# Side-chain changes in a nanobody modeled against an NTF2 fold immunity protein

The target is the NTF2 fold immunity protein domain-containing protein of Marinomonas primoryensis.

Target sequence: MPKEEQHITRKMQYYLFQGIYSEYEEKTKELTTKADVCKKYLGGNKIHWNALPENVKEVLIDLTYRGDYTGSDDTRGNTRKVIVPSVYKDQQEGLKGDRSDFYRVMKNERLWKIKFGIDDNLHEKRTEKLE

Starting nanobody, numbered sequentially like the target: QVQLVESGGGLVQAGDSLRLSCAASGRYSSFHIMGWFRQAPGKERERVASIDSILEKIDYADSVKGRFTISRDNAKRTLYLQMNTLKPEDTAVYYCAALYRGRGIYWGQGTQVTVSS

The predicted pose of the binder on its target:
């Protein structure tokens, strides 16, 4: 059975179901930078969305689209608890690529496979985009 | 294991109604985007309707708006498509599809809907 999993671009995958990539970008920005998120994960410190590198935004958006960018300890886990602080640290310290804390978090196979239950080639591709 | 199984297709007359069902296995809460697609002979597969629980949004193709209603029943682990005022142009194989957390898109085997004039 053919898979409609398109590895060409995330925008084409979004078109298949929803047709609008920008709605997922806006949702991801909310999940990352709204005041309640900053209070919960950053003690009230802020992430400036527009200043994030484009590859970081794209990975966060893909996590949102795939249902892997979550904020509760329900069946999907609380991945934002580790992701949001790592993105903040990178922005404050100017860390990029494979030296970023976000990359370190995403490369942690035990965290993703065991705690969050995510063990597939899509997560590996997300992580590679941060290099 | 993740499986999607469609049912409810058949042969009907123009103007009739049908309700399609898609029974899902696996952890149902992990299907955060689900939808119905259709493919007529010689045509590309097209989106008919979708539910996105992340965006809290239901979308319909223009050709079915006002006639079709998508819904889901979490207790029964089932996605539905209520198809009213069917037209010959709705004739197609209808597929259930879902985006499963961390895994990608899953498809059912399809159910035939044939609308005679």
């Amino acid at each position: 059975m053919p898979k409609e999993e398109q590895h060409i671009t995330r925008k084409m995958q979004y078109y298949l179901f929803q047709g609008i990539y920008s709605e997922y970008e806006e949702k991801t920005k909310e999940l990352t930078t709204k005041a309640d998120v900053c209070k919960k994960y950053l003690g009230g410190n802020k992430i400036h969305w527009n200043a994030l590198p484009e590859n970081v935004k794209e990975v966060l958006i893909d996590l949102t689209y795939r249902g892997d960018y979550t904020g509760s300890d329900d069946t999907r886990g609380n991945t934002r608890k580790v992701i949001v602080p790592s993105v903040y640290k990178d922005q404050q310290e100017g860390l990029k690529g494979d030296r970023s804390d976000f990359y370190r978090v995403m490369k942690n196979e035990r965290l993703w496979k065991i705690k969050f239950g995510i063990d597939d080639n899509l997560h590996e591709k997300r992580t590679e985009k941060l290099e | 294991q993740v499986q999607l199984v469609e049912s409810g297709g058949g042969l009907v007359q123009a103007g009739d109604s049908l309700r399609l069902s898609c029974a899902a296995s696996g952890r149902y809460s992990s299907f955060h985007i689900m939808g119905w697609f259709r493919q007529a002979p010689g045509k590309e597969r097209e989106r008919v309707a979708s539910i996105d629980s992340i965006l809290e949004k239901i979308d319909y193709a223009d050709s079915v708006k006002g006639r079709f209603t998508i819904s889901r029943d979490n207790a029964k682990r089932t996605l539905y498509l209520q198809m009213n005022t069917l037209k010959p142009e709705d004739t197609a194989v209808y597929y259930c599809a879902a985006l499963y957390r961390g895994r990608g898109i899953y498809w059912g085997q399809g159910t035939q809907v044939t609308v005679s004039s």

All structures and effects on binding are computed, and none has been checked by experiment.

1. The first variant combines H32N, L55W, L99I and R101H. In the starting nanobody, H32 hydrogen-bonds to the backbone of target Y65 and G67, L55 rests on target E23, Y24 and K27, L99 lies against target Y65 and R66, and R101 forms a salt bridge with target D68. The combination is computed to be unfavorable. No reliable binding pose emerges, and with several contacts altered at once, no single change can be blamed.

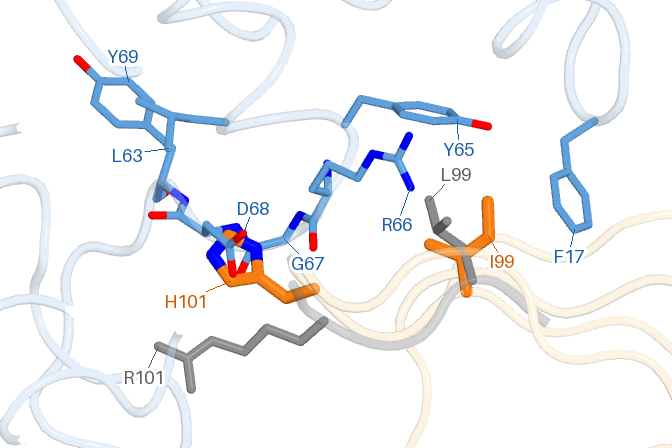
R101H and L99I overlaid on the earlier pose near target Y65, R66 and D68, with old side chains gray, new ones orange and target residues blue. The close-ups each come from a single predicted structure, whose polar contacts are dashed; the text counts only contacts that most of the models share.

2. D52E lengthens a CDR2 side chain that hydrogen-bonds to target Y24, while R103Y replaces a CDR3 arginine that only grazes target R66, D120 and L122. Together they are predicted to be unfavorable, and the model cannot place the nanobody with confidence. The longer glutamate may overshoot Y24, although the tyrosine could also be responsible.

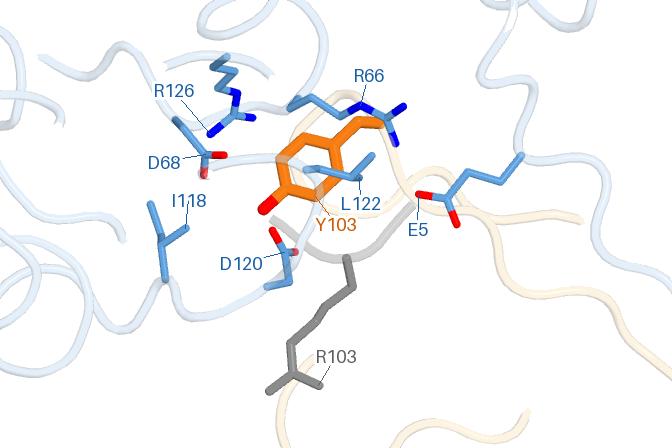
R103Y overlaid on the earlier pose, near target R66, D120 and L122.

3. R103E reverses the charge of that loosely engaged arginine, and I105L reshapes a CDR3 side chain lying on target F17. The computed effect is neutral, so the starting design remains the current lead. E103 merely brushes target R66, while L105 keeps F17 and adds target Q13. Nanobody W107 gains contact with target E5 as H32 eases away from target G67, so gains and losses may cancel.

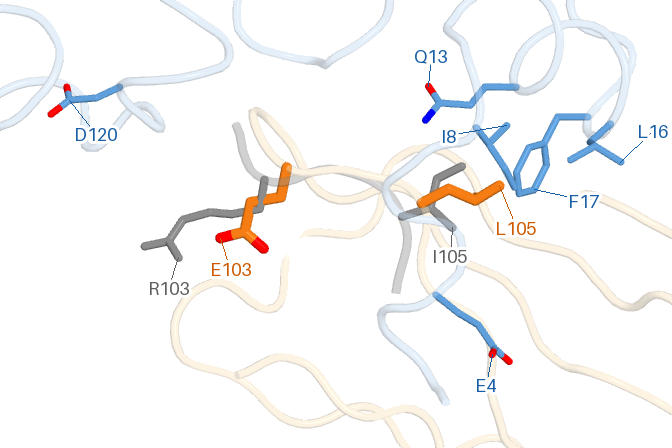
I105L and R103E, with target I8, Q13 and F17.

4. This variant carries I33G, S50G, L99Y and I105V. Nanobody I33 and I105 both touch target F17, I33 and L99 both touch target Y65, and S50 has no steady partner. The set is computed to be unfavorable and yields no dependable pose. Shrinking two hydrophobic neighbors of F17 while enlarging position 99 may leave the surfaces mismatched.

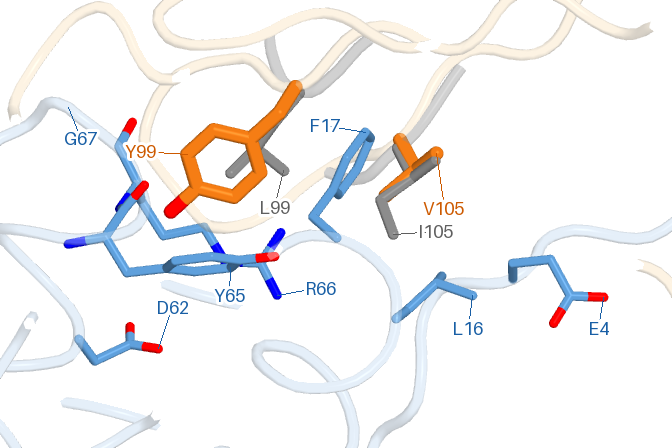
I105V and L99Y overlaid on the earlier pose, near target F17, Y65 and R66.

5. R27K, D52E, R101P and G102L span all three CDRs. Nanobody R27 has no stable contact, D52 bonds to target Y24, R101 pairs with target D68, and G102 skims target R66, D68 and D120. The prediction is unfavorable, with no settled placement. Proline cannot form the salt bridge and, like leucine in place of glycine, restricts the loop, but D52E is an equally possible cause.

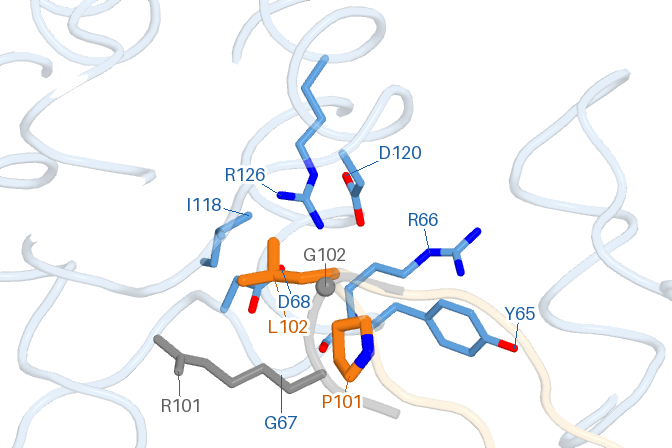
R101P and G102L overlaid on the earlier pose, near target R66, D68 and D120.

6. R27S shortens the unengaged CDR1 arginine, and I105G removes a side chain that rests on target F17. Predicted binding is essentially unchanged, and the current lead stays. S27 finds no partner and G105 only grazes target I8 and Q13, but nanobody L99 and W107 pick up target Q13 and L16, respectively. The isoleucine seems dispensable in this pose, perhaps because these neighbors compensate.

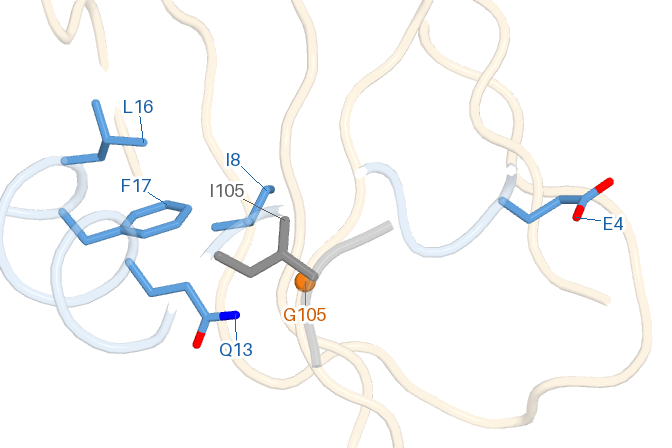
I105G, with target I8, Q13, L16 and F17.

7. I33S puts a small polar group where isoleucine meets target F17 and Y65, and D52E extends the hydrogen-bond partner of target Y24. This pair is computed to be unfavorable, leaving the pose uncertain. Every variant containing D52E has now lost ground, which casts suspicion on the extra length, though the change never appears alone.

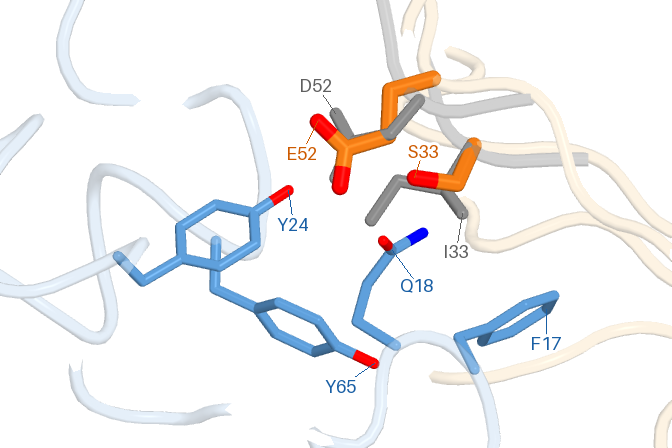
D52E and I33S overlaid on the earlier pose, near target F17, Y24 and Y65.

8. L55G and L99N replace two leucines, one against target E23, Y24 and K27, the other against target Y65 and R66. The calculation finds this unfavorable and gives no trustworthy pose. Losing nonpolar surface in both CDR2 and CDR3 is a plausible cause.

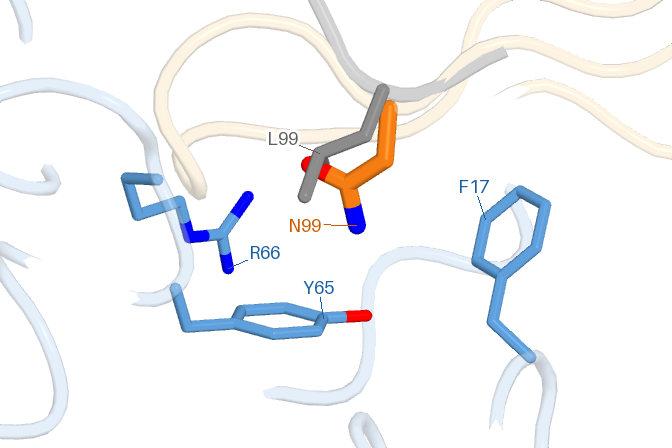
L99N overlaid on the earlier pose, near target F17, Y65 and R66.

9. I33G, R103E, G104R and I105L come together. Nanobody I33 and I105 contact target F17, while R103 and G104 are only just within reach of target R66. The result is computed to be favorable, and all four changes pass into the current lead. The pose shifts, and CDR3 engages the target's N-terminal segment. E103 and L105 make backbone-to-backbone hydrogen bonds with target I8 and Q6, respectively. E103 also forms a salt bridge with target R66, while R104 pairs with target E5 and hydrogen-bonds to target H7. G33 hardly reaches F17, but nanobody L99 leaves target Y65 for I8, Q13 and F17. Since R103E and I105L were neutral in variant 3, the gain appears to require I33G, G104R or both, perhaps through added room and a complementary charge.

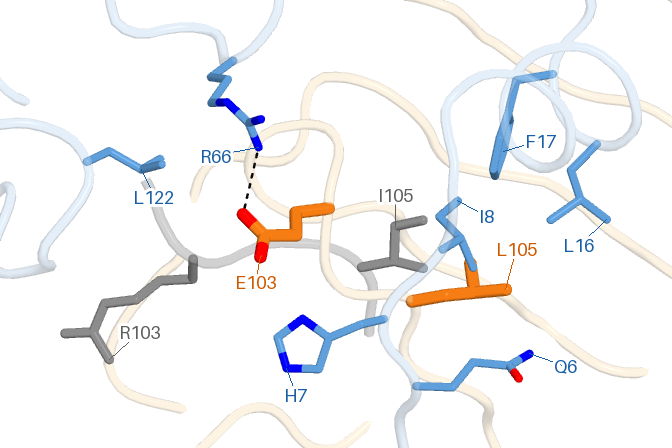
I105L and R103E, with target Q6, H7, I8, F17 and R66.

10. The changes here are G33Y, L55I, R101Y and E103M. In the current lead, G33 sits at the edge of target F17, L55 covers target E23 and Y24, R101 pairs with target D68 and D120, and E103 with target R66. The computed outcome is strongly unfavorable, with no credible pose. Neither tyrosine nor methionine can preserve the CDR3 salt bridges, and a ring at position 33 may crowd the interface.

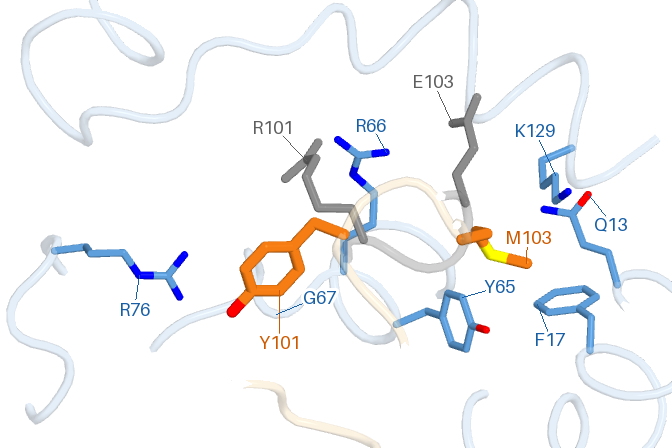
R101Y and E103M, with target Y65, R66 and R76.

11. S30G and H32T alter CDR1, where S30 brushes target R76 and H32 now only skirts target Q13, Y65 and R66. The pair is computed to be favorable and is carried into the current lead. T32 settles against target R66, G30 has no steady contact, and nanobody W107 loses a backbone hydrogen bond to target E4. The compact threonine may suit the shifted pose, though its effect cannot be separated from that of the flexible glycine.

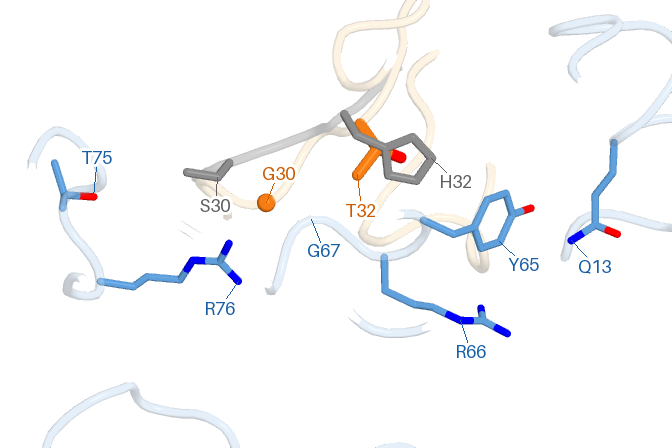
H32T and S30G, with target Y65, R66 and R76.

12. L55R and K57H modify CDR2, where L55 lies on target E23, Y24 and K27, and K57 forms a salt bridge with E23. Modeling rates the variant as highly unfavorable. R55 takes over the pairing with E23 and bonds to the backbone of target F17, while H57 loses touch. The arginine apparently cannot stand in for both a nonpolar leucine and a separate charged partner.

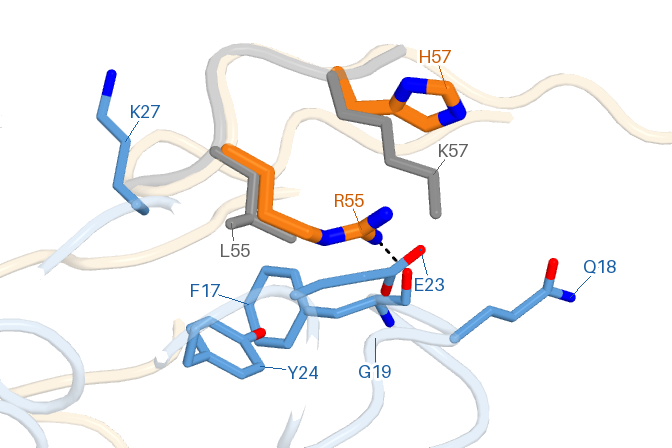
L55R and K57H, with target F17, E23, Y24 and K27.

13. G33E, E56G, E103R and L105I are combined. Nanobody G33 and E56 lightly touch target F17 and K27, respectively, E103 and L105 bond to the backbone of target I8 and Q6, and E103 pairs with target R66. The computed effect is very unfavorable. Both backbone bonds and the salt bridge disappear as R103 moves to target N121 and L122, I105 only grazes target E5, and E33 and G56 find no partner. Repulsion between R103 and R66 may help dislodge CDR3.

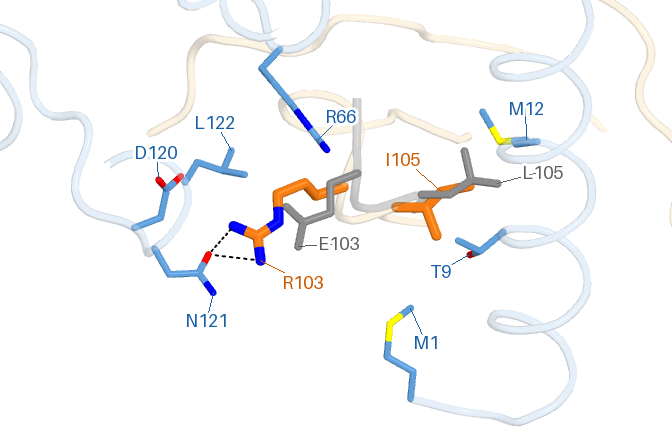
E103R and L105I, with target R66, N121 and L122.

14. S29Q lengthens a CDR1 residue that just reaches target R76, and D52N neutralizes the aspartate bonded to target Y24. These changes are computed to be favorable, and the current lead adopts both. Q29 lies against R76, while N52 keeps Y24 and adds a hydrogen bond to the backbone of target F17. An amide can donate a hydrogen bond where a carboxylate cannot, which probably helps, although Q29 may share the credit.

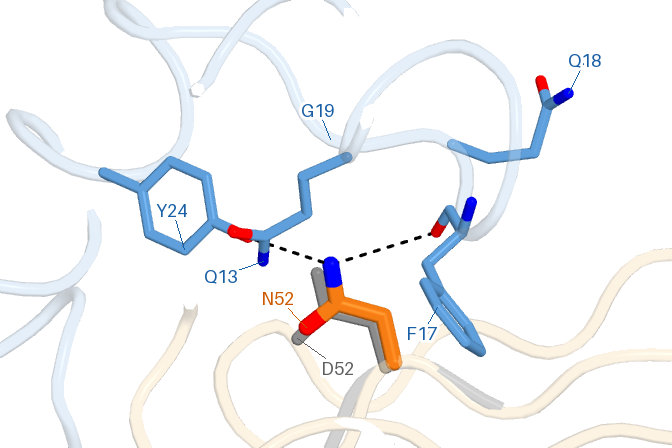
D52N, with target F17, Q18 and Y24.

15. S50N and I54W enlarge two CDR2 residues, S50 now resting on target F17 and I54 on target Y24 and T64. The prediction is strongly unfavorable, and no convincing pose is found. One or both sites probably lack room for the added bulk.

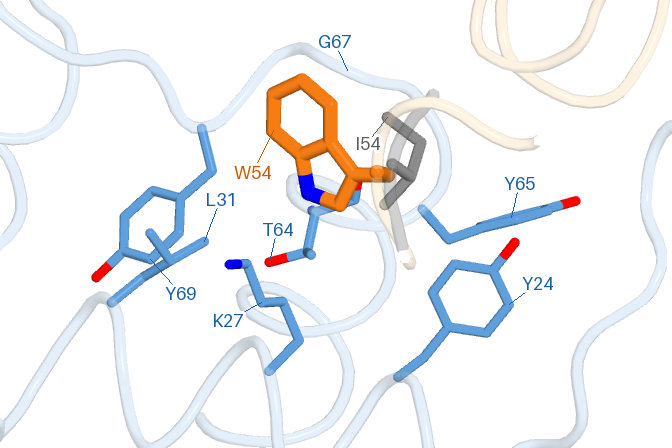
I54W, with target Y24, K27, T64 and Y65.

16. This variant brings Q29F, M34L, N52D and R104Y. Nanobody Q29 touches target R76, M34 grazes target F17, N52 bonds to target F17 and Y24, and R104 engages target E5 and H7. The set is computed to be markedly unfavorable. The pose shifts, F29 and L34 have no steady partners, D52 keeps only Y24, and Y104 gives up E5 and H7. Framework contacts with target L16 and Q18 also lapse. The lost polar bonds probably contribute, but the changes cannot be weighed separately.

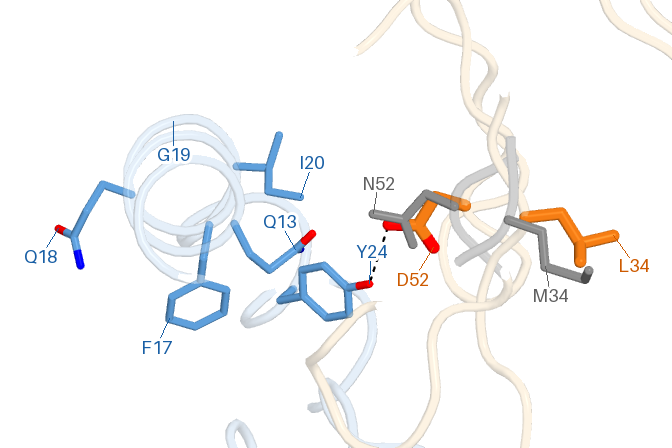
N52D and M34L, with target F17, Q18 and Y24.

17. N52W replaces the asparagine bonded to target F17 and Y24, and I54V trims a side chain against target Y24 and T64. The computed result is sharply unfavorable. V54 keeps its partners, whereas W52 trades both hydrogen bonds for contact with target Q13, F17 and G19. Nanobody K57 and D59 lose target Q18, and R101 loses its backbone bond to target R66. The bulky ring is the likelier cause, perhaps by displacing its neighbors.

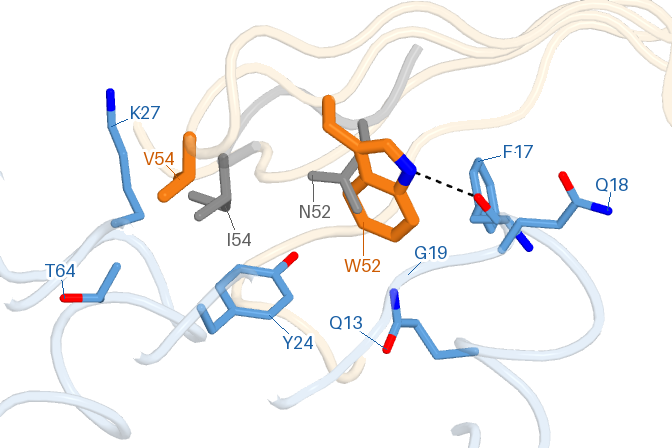
N52W and I54V, with target F17, G19, Y24 and T64.

The best design overall is variant 14, which carries S29Q, S30G, H32T, I33G, D52N, R103E, G104R and I105L. Its predicted binding is far more favorable than that of the start, although the modeled interface is only moderately certain.

Final sequence: QVQLVESGGGLVQAGDSLRLSCAASGRYQGFTGMGWFRQAPGKERERVASINSILEKIDYADSVKGRFTISRDNAKRTLYLQMNTLKPEDTAVYYCAALYRGERLYWGQGTQVTVSS

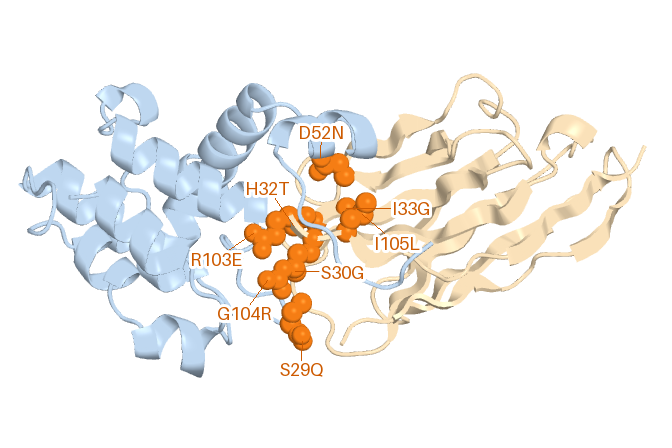
The final complex, with the target pale blue, the nanobody pale orange and side chains that differ from the start as orange spheres.

For this target, the predictions favor a CDR3 whose backbone pairs with target Q6 and I8 and whose charges complement their surroundings: R101 for target D68 and D120, E103 for target R66, and R104 for target E5. They favor leucines at nanobody positions 99 and 105 and a small serine at 50 around target F17, with glycine at 33 and a compact threonine at 32 beside target R66. In CDR2, they favor a short amide at 52 linking the target's F17 backbone and Y24, medium aliphatic residues at 54 and 55 against Y24, and lysine at 57 for target E23. The changes to avoid, judged only from combinations, are aromatic bulk at nanobody positions 33, 52, 54 and 55, glutamate at 52, and loss of the salt bridges at 57, 101, 103 and 104.